Researcher: The target is a PilZ domain-containing protein: MHIGQDTQQRDDRRAHRKSVESTEPVINVITGLSMGHIGNMSRTGVMLIGATRPDSNAIYQIILPLPLKNGTTLNIEVGVQEQWHDQAASTDQYWVGYRIVAISDEDHARLQNWLELPE

The starting antibody Fv, numbered sequentially along each chain: VH: QVQLKQSGAELMKPGASVKISCKATGYTFTDYWMEWVKQRPGHGLEWIGEINPEYGKTNYNEKFKGKATLTADTSSNTAYMQLSSLTSEDSAVYYCARLQIRLSRRGFIRSMDFWGQGTSVTVSS VL: DIQLTQSPASLSASVGETVTITCRASGNIDRRLAWYQQKQGKSPQLLVYNADSLEDGVPSRFSGSGSGTQYSLKINSLQPEDFGNYYCQHRYLLLATFGGGTKLELK

Here is the predicted structure of the unmutated complex.
């Protein structure tokens, strides 16, 4: 993906990435197991930090716990596909980039609103 | 071909515990969540919780935490629900049901596509 | 938590009639709704998933519709085997909720 190589006619690929400090678990809906926690997000992608390397290009349905300033959590369900992974400095930890490939209209709106909130 | 066969009716005294079984045939038991549902006479259906047989992971309706305990035995393809400290409010028909998951462009769709025949539990007063 | 209110609670109809039952959610459920049929003395059976998708083997006289907070199950040209109870169900974020049910009786 050539986000930084595009011409001045760039489109919506310039999504803002919002960092997440919370360690609330991201739950895989199919297995019920944690996939780690959110490192950062955009309207089209999420980076997770976790203990397990995912299968390349695999698709997952997950619950994303989006933290709010008031200490509560806005939960959304999304379908995601693995794009890349990297092993963290610890051998037990992976950083994994996912693309959002399925999201309901309401959860899409919730995500957009959440991304516009101050960090 | 898919069948969920539940154990037979139970007559119980208050304060006792009961364990209901749900034996699955005709599909790969570990590929699907097993759901549990309560139906009291004159009341509708009430979701109790679910278990993933492969990992033993459970999700409960908060109302049933401490009342219901879900387990699964992959060697016999059987899911179990134990109800503890029985009261008359636990008198009901209990169902197991398989959770079907379908992919759509809007996400994963989950529904209970096959149901057991039900197990009647009667708690005497 | 989402609550589902079905109406009517009971309904009498004749064979050949067309009926509609409704399910109202306390908040937007974004079409995350299923319909189940329970005939007298039997287990529930899935009729509709995803608000308007018909389960395999269910007669085409059944149809689901709706969006947001308002959903309906329509039964065209009732048959004798259609009488019984009907339940809507919502499922989201590891929680499932049933409506209170609608009893459909032969007039």
């Amino acid at each position: 993906m050539h986000i930084g190589q595009d011409t001045q006619q760039r489109d919506d690929r310039r999504a803002h990435r919002k960092s997440v400090e919370s360690t609330e678990p991201v739950i895989n809906v199919i297995t019920g197991l944690s996939m780690g926690h959110i490192g950062n997000m955009s309207r089209t992608g999420v980076m997770l930090i976790g203990a397990t390397r995912p299968d390349s290009n695999a698709i997952y349905q997950i619950i994303l716990p989006l933290p709010l300033k008031n200490g509560t959590t806005l939960n959304i369900e999304v379908g995601v596909q693995e794009q890349w992974h990297d092993q963290a400095a610890s051998t037990d930890q992976y950083w994994v980039g996912y693309r959002i490939v399925a999201i309901s209209d309401e959860d899409h709106a919730r995500l957009q609103n959440w991304l516009e909130l101050p960090e | 071909q898919v069948q969920l066969k539940q154990s037979g009716a139970e007559l119980m005294k208050p304060g006792a515990s009961v364990k209901i079984s749900c034996k699955a045939t005709g599909y790969t038991f570990t590929d699907y969540w097993m759901e549990w549902v309560k139906q009291r006479p004159g009341h509708g259906l009430e979701w109790i919780g679910e278990i993933n047989p492969e990992y033993g992971k459970t999700n409960y309706n908060e109302k049933f935490k401490g009342k219901a305990t879900l387990t699964a035995d992959t060697s016999s393809n059987t899911a179990y629900m134990q109800l503890s400290s029985l009261t008359s409010e636990d008198s009901a028909v209990y169902y197991c049901a398989r959770l079907q998951i379908r992919l759509s462009r809007r996400g994963f769709i989950r529904s209970m596509d096959f149901w057991g025949q039900g197990t009647s539990v009667t708690v005497s007063s | 938590d989402i609550q589902l209110t079905q109406s009517p609670a009971s309904l009498s109809a004749s064979v050949g009639e067309t009926v509609t039952i409704t399910c109202r959610a306390s908040g937007n459920i974004d079409r995350r709704l299923a319909w189940y049929q329970q005939k007298q003395g039997k287990s529930p059976q899935l009729l509709v998933y995803n608000a308007d998708s018909l389960e395999d083997g269910v007669p085409s006289r059944f149809s689901g519709s709706g969006s947001g907070t308002q959903y309906s199950l329509k039964i065209n040209s009732l048959q004798p085997e259609d009488f019984g109870n009907y339940y809507c169900q919502h499922r989201y974020l590891l929680l499932a909720t049933f409506g209170g049910g609608t009893k459909l009786e032969l007039k």

Modeller: All structures and outcomes here are computed predictions, not measurements.

Researcher: What does heavy-chain K57R + light-chain D30E do? Lys57 rests on target Gly32, while Asp30 hydrogen-bonds to target Ser104 and the Asp105 and Glu106 backbone.

Modeller: Predicted stability is about unchanged, so neither edit stays. Arg57 adds a bond to target Gly32's backbone and reaches Leu33. Glu30 keeps aspartate's bonds but brings its charge near the target's acids, perhaps offsetting that gain.

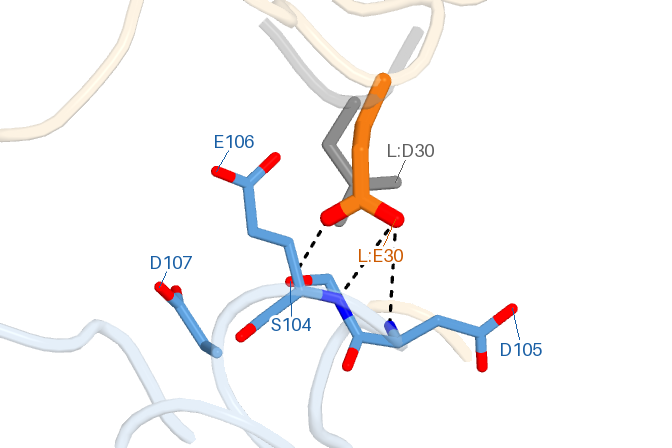
Light-chain D30E near target Ser104 to Asp107, with the old side chain gray, the new orange and the target blue. Here and below, any dashes link polar atoms that lie close in one sampled model; the discussion ignores those that don't recur across predictions.

Researcher: And heavy-chain K57R + light-chain D30S, replacing those same residues?

Modeller: This pair is predicted to stabilize the complex and becomes the working design. Arg57 behaves as before, and Ser30 hydrogen-bonds to target Glu106. Serine outperforms glutamate in this background, possibly because it is uncharged beside an acidic helix.

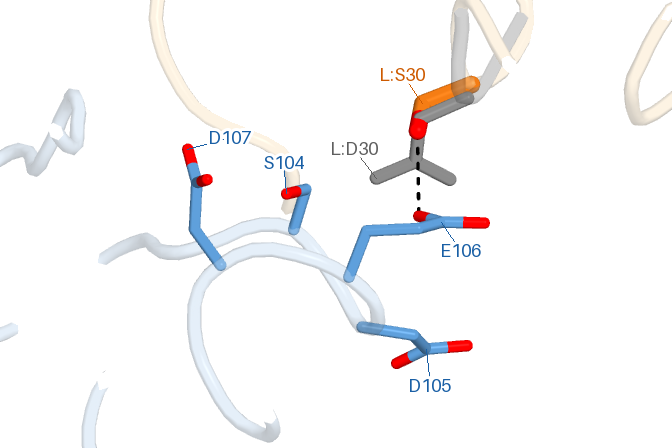
Light-chain D30S beside target Ser104 to Asp107.

Researcher: What about heavy-chain W33F + light-chain S30D? Trp33 lies on target Ile30 and Gly32 and bonds to the Val29 and Ile30 backbone; Ser30 bonds to target Glu106.

Modeller: A much weaker binder is expected. Phe33 keeps only the packing on target Ile30, having no ring NH to donate. Asp30 regains its earlier bonds but sits near target Asp105's like charge. Either edit could contribute.

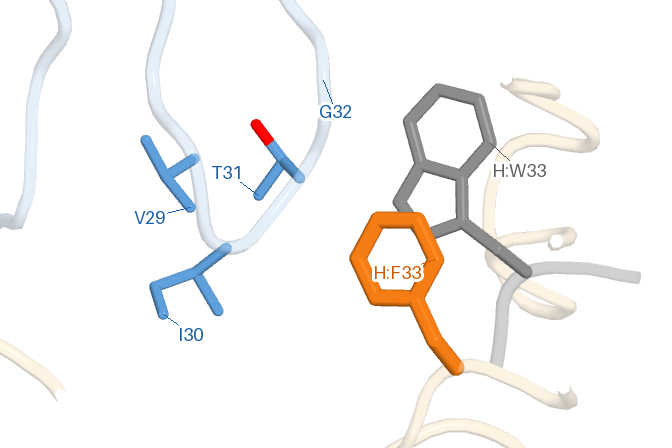
Heavy-chain W33F against target Val29 to Gly32.

Researcher: Light-chain Leu93, in CDR-L3, covers target Ile63, Asn75 and Glu77. How does L93Q fare?

Modeller: It is predicted to stabilize the complex and joins the working design. Gln93 keeps that packing and hydrogen-bonds to the backbone of target Asn75 and, through its own backbone, to Glu77. Its amide probably suits this partly polar stretch of strand.

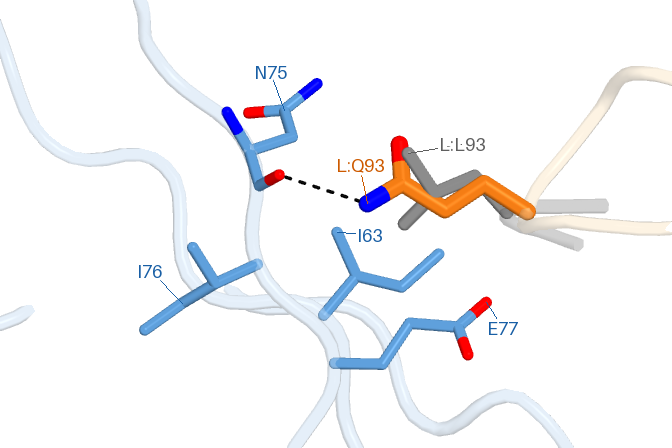
Light-chain L93Q among target Ile63, Asn75 and Glu77.

Researcher: And heavy-chain Y55D + R57Y? In CDR-H2, Tyr55 leans on target Thr31 and Leu33, and Arg57 on Gly32 and Leu33.

Modeller: They are predicted to destabilize the complex greatly. No reliable binding arrangement emerges, so the new contacts are unknown. Swapping a ring for an acid beside target Leu33 may be costly, but that is conjecture.

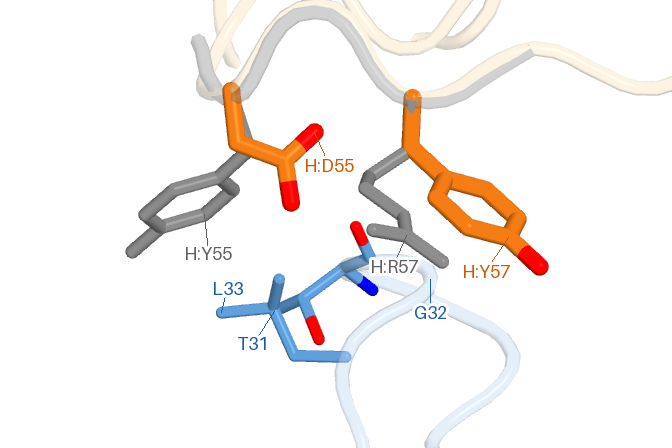
Heavy-chain Y55D + R57Y, overlaid on the earlier pose, near target Thr31 to Leu33.

Researcher: Take heavy-chain N52R + L103I. Asn52 bonds to target Ile30's backbone and touches Thr31; Leu103, in CDR-H3, meets target Gln61 and Ala102.

Modeller: The variant is expected to be a far weaker binder. Arg52 keeps the bond while its packing shifts to target Ile30, and Ile103 keeps both partners. Such similar contacts leave the drop unexplained.

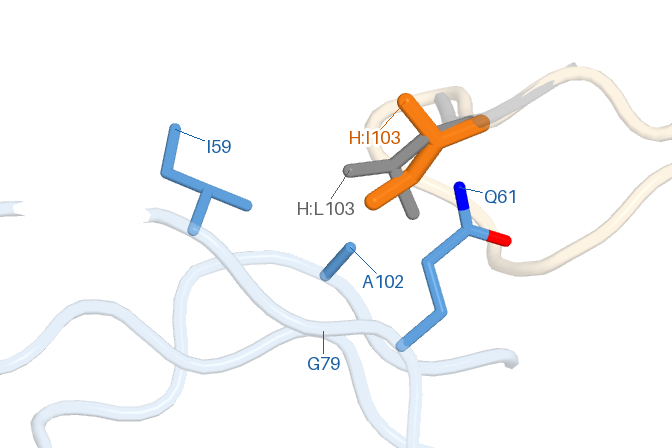
Heavy-chain L103I near target Gln61 and Ala102.

Researcher: What of heavy-chain S104N + F108L? Ser104 grazes target Ala102, and Phe108 spans target Val29, Gln61, Glu77 and Val78.

Modeller: Together they are predicted to destabilize the complex. Asn104 finds no lasting partner, and Leu108 loses target Glu77 and Val78. Leucine may be too small to bridge these strands, though its effect is not isolated.

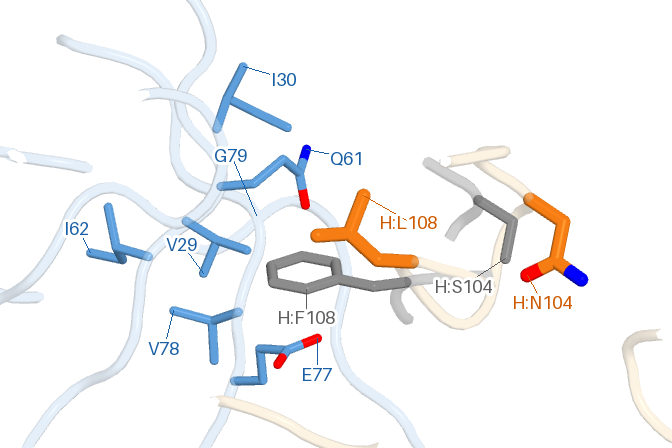
Heavy-chain S104N + F108L by target Val29, Gln61, Glu77 and Val78.

Researcher: And heavy-chain S111Y + light-chain S30E? Ser111 has no regular target contact, while Ser30 bonds to target Glu106.

Modeller: A stronger binder is expected, and both enter the working design. Glu30 bonds to target Ser104 and the Asp105 and Glu106 backbone, despite the nearby acids, and heavy-chain Arg106 gains a salt bridge to target Asp105. Tyr111 makes no consistent contact but might shape CDR-H3. Since glutamate trailed serine earlier, it cannot simply take the credit.

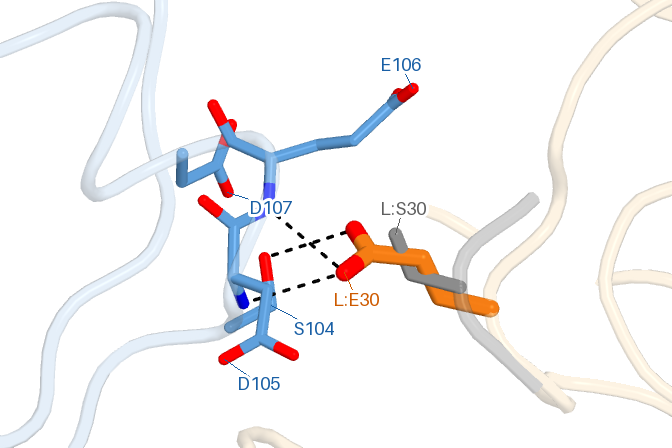
Light-chain S30E beside target Ser104 to Asp107.

Researcher: How about heavy-chain R57S + light-chain N28Y? Arg57 covers target Gly32 and Leu33; Asn28 touches and hydrogen-bonds to target Glu106.

Modeller: The pair is predicted to destabilize the complex sharply. Ser57 bonds to target Thr31's backbone but no longer reaches Leu33, and Tyr28 touches target Glu106 without bonding. Either loss may matter.

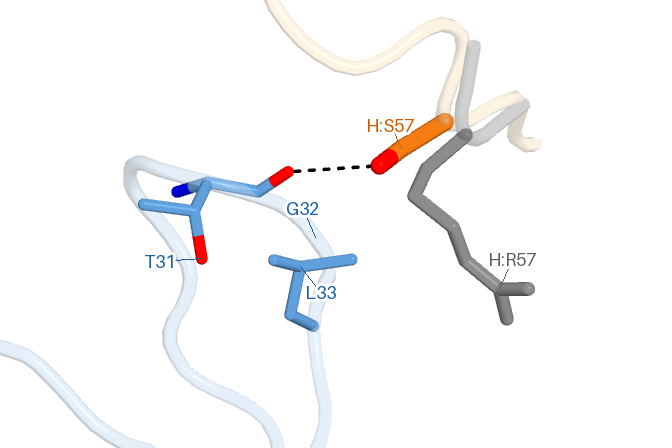
Heavy-chain R57S near target Thr31 to Leu33.

Researcher: Heavy-chain Ser104 only brushes target Ala102. What does S104T do?

Modeller: It is expected to give a weaker binder. Thr104 is just as peripheral, while packing is lost between light-chain Tyr92 and target Asp107, and between light-chain Leu94 and target Ile63. The effect may be indirect, through loop shape.

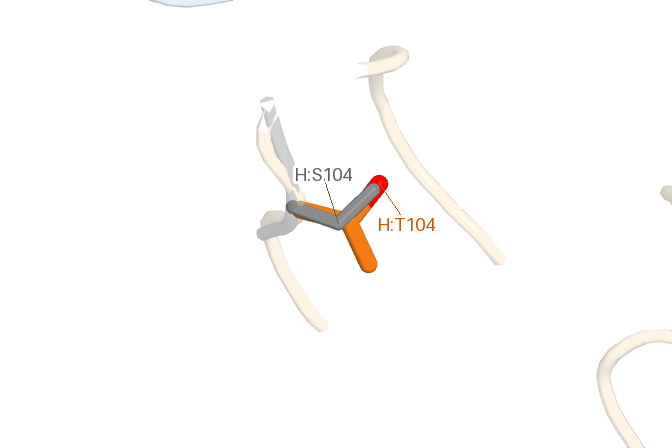
Heavy-chain S104T, with no target residue close enough to draw.

Researcher: And heavy-chain L103K + light-chain E30D? Leu103 sits against target Gln61 and Ala102; Glu30 bonds to target Ser104, Asp105 and Glu106.

Modeller: Expect a much weaker binder. Lys103 makes no stable contact, and Asp30 merely skims target Ser104 and Asp105. Aspartate bonded there in earlier designs, so its shorter reach is an incomplete explanation; lost hydrophobic packing may also count.

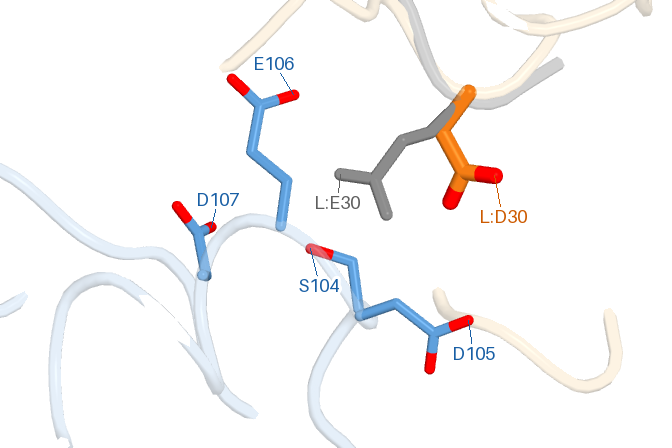
Light-chain E30D beside target Ser104 to Asp107.

Researcher: Consider heavy-chain R105P + light-chain Q93L. Arg105 pairs backbone to backbone with target Ile103; Gln93 lies over target Ile63, Asn75 and Glu77, bonding to the last two.

Modeller: This is predicted to stabilize the complex, and the working design takes both. Pro105 keeps the backbone bond and may stiffen CDR-H3. Leu93 gives up the bond to target Asn75 but adds packing on Ile76. Glutamine beat leucine earlier, so proline may be responsible, though it is never tested alone.

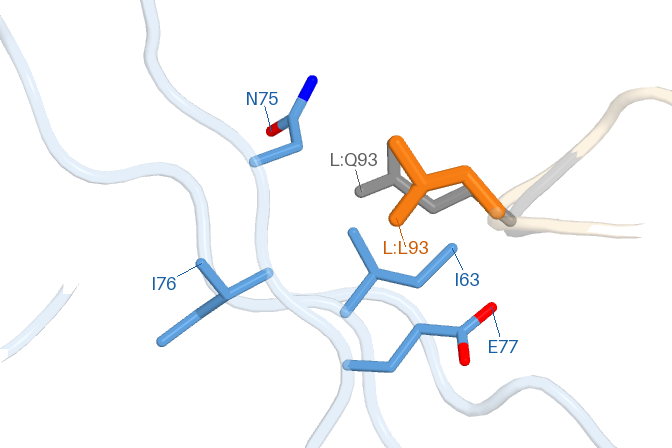
Light-chain Q93L among target Ile63 and Asn75 to Glu77.

Researcher: What happens with heavy-chain I101L + G107Y? Ile101 rests on target Ile30, and Gly107 lightly touches target Ala102 and Ile103.

Modeller: They are predicted to destabilize the complex severely. Leu101 hardly reaches target Ile30, Tyr107 only grazes target Gln61 and Ser104, and heavy-chain Leu103 loses target Gln61 and Gly79. Replacing flexible glycine may distort the loop.

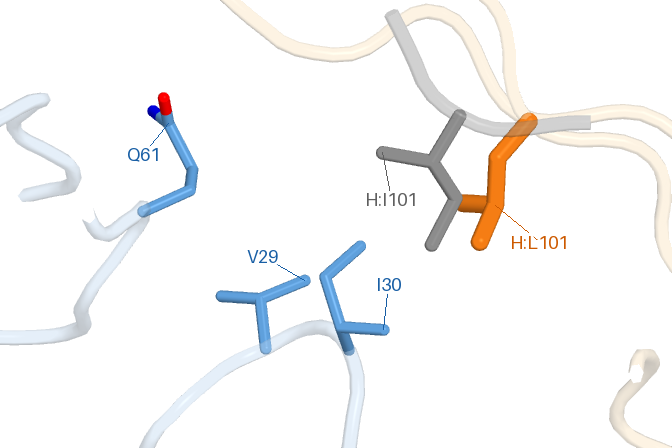
Heavy-chain I101L near target Val29, Ile30 and Gln61.

Researcher: And heavy-chain G107A + light-chain L93Y? Gly107 skims the same spot; Leu93 covers target Ile63 and Asn75 to Glu77.

Modeller: This variant is expected to be a far weaker binder. Ala107 has no persistent contact. Tyr93 touches target Val29 and Ile63 instead, losing the backbone bond to Glu77. The ring may be too bulky, or the loop may need its glycine.

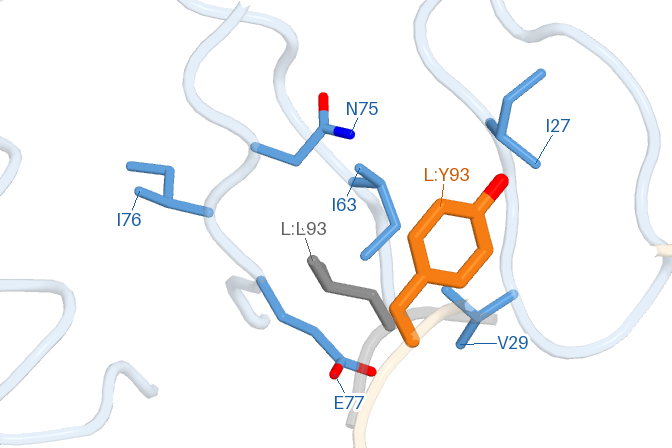
Light-chain L93Y near target Val29, Ile63 and Glu77.

Researcher: What about heavy-chain I101Y + F108A? Ile101 meets target Ile30, and Phe108 covers target Val29, Gln61, Ile62, Glu77 and Val78.

Modeller: The prediction is that they destabilize the complex. Tyr101 still meets target Ile30, but Ala108 scarcely reaches Gln61 and Glu77. Losing the broad ring is the likelier cause, consistent with the leucine variant.

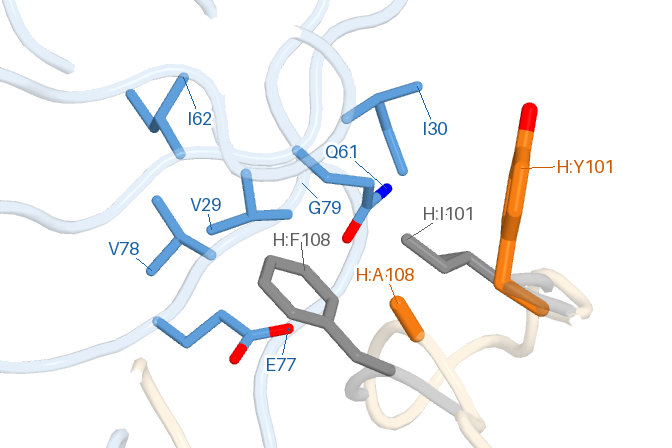
Heavy-chain I101Y + F108A by target Val29, Ile30, Gln61 and Glu77.

Researcher: And heavy-chain Y55G + R106S? Tyr55 lies on target Thr31 and Leu33; Arg106 has a backbone bond with target Ser104 and a salt bridge to Asp105.

Modeller: A much weaker binder is expected. Gly55 loses its hold on the target, and Ser106 keeps only the backbone bond. Lost packing and lost charge pairing could both contribute.

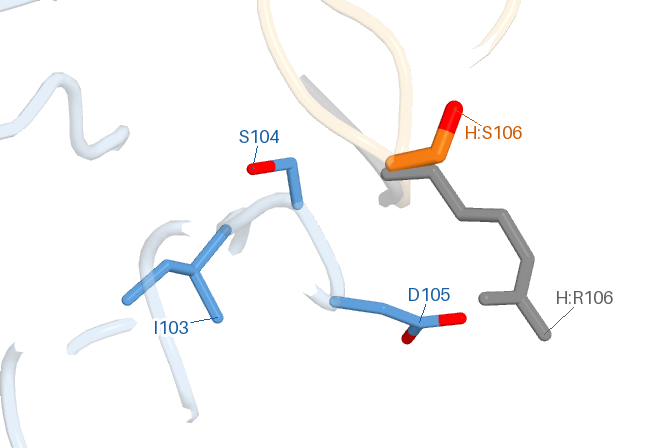
Heavy-chain R106S beside target Ile103 to Asp105.

Researcher: Which design is best overall?

Modeller: The working design with heavy-chain K57R + R105P + S111Y and light-chain D30E. Its interface is confidently modelled, and it is expected to be a far stronger binder than the start: VH: QVQLKQSGAELMKPGASVKISCKATGYTFTDYWMEWVKQRPGHGLEWIGEINPEYGRTNYNEKFKGKATLTADTSSNTAYMQLSSLTSEDSAVYYCARLQIRLSPRGFIRYMDFWGQGTSVTVSS VL: DIQLTQSPASLSASVGETVTITCRASGNIERRLAWYQQKQGKSPQLLVYNADSLEDGVPSRFSGSGSGTQYSLKINSLQPEDFGNYYCQHRYLLLATFGGGTKLELK

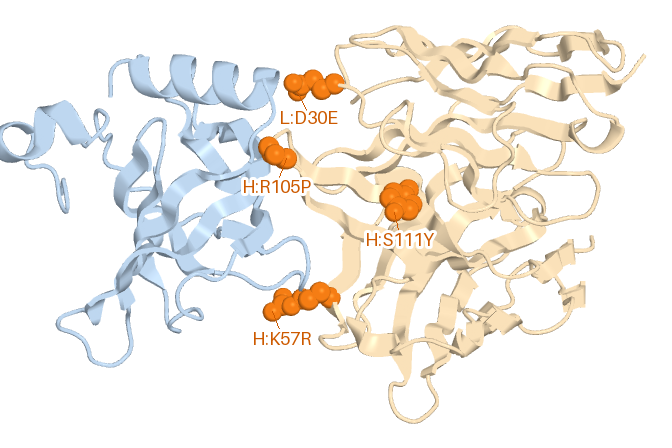
The final complex, with the target pale blue, the binder pale orange and changed side chains as orange spheres.

Researcher: What does this target want from a binder?

Modeller: Along the target loop from Val29 to Leu33, the predictions favor backbone hydrogen bonds from heavy-chain Trp33 and Asn52, with packing from Tyr55, Arg57 and Ile101. Over the target strands around Gln61 and Glu77, they favor hydrophobic heavy-chain Leu103, aromatic Phe108, and leucine or glutamine at light-chain 93.

The target's acids suit positive partners: heavy-chain Arg106 for Asp105, heavy-chain Arg110 for Glu77, and light-chain Arg32 for Glu77 and Asp107. Light-chain Asn28, Glu30 and Tyr92 hydrogen-bond to the target's helix, though serine also serves at light-chain 30 depending on the background.

The predictions argue against shrinking the heavy-chain aromatics, shortening its Arg57 or Arg106, putting lysine at heavy-chain 103, or placing tyrosine at light-chain 93. They also favor keeping heavy-chain Ser104 and Gly107 despite their sparse contacts. Most of this rests on paired edits, so individual contributions remain uncertain.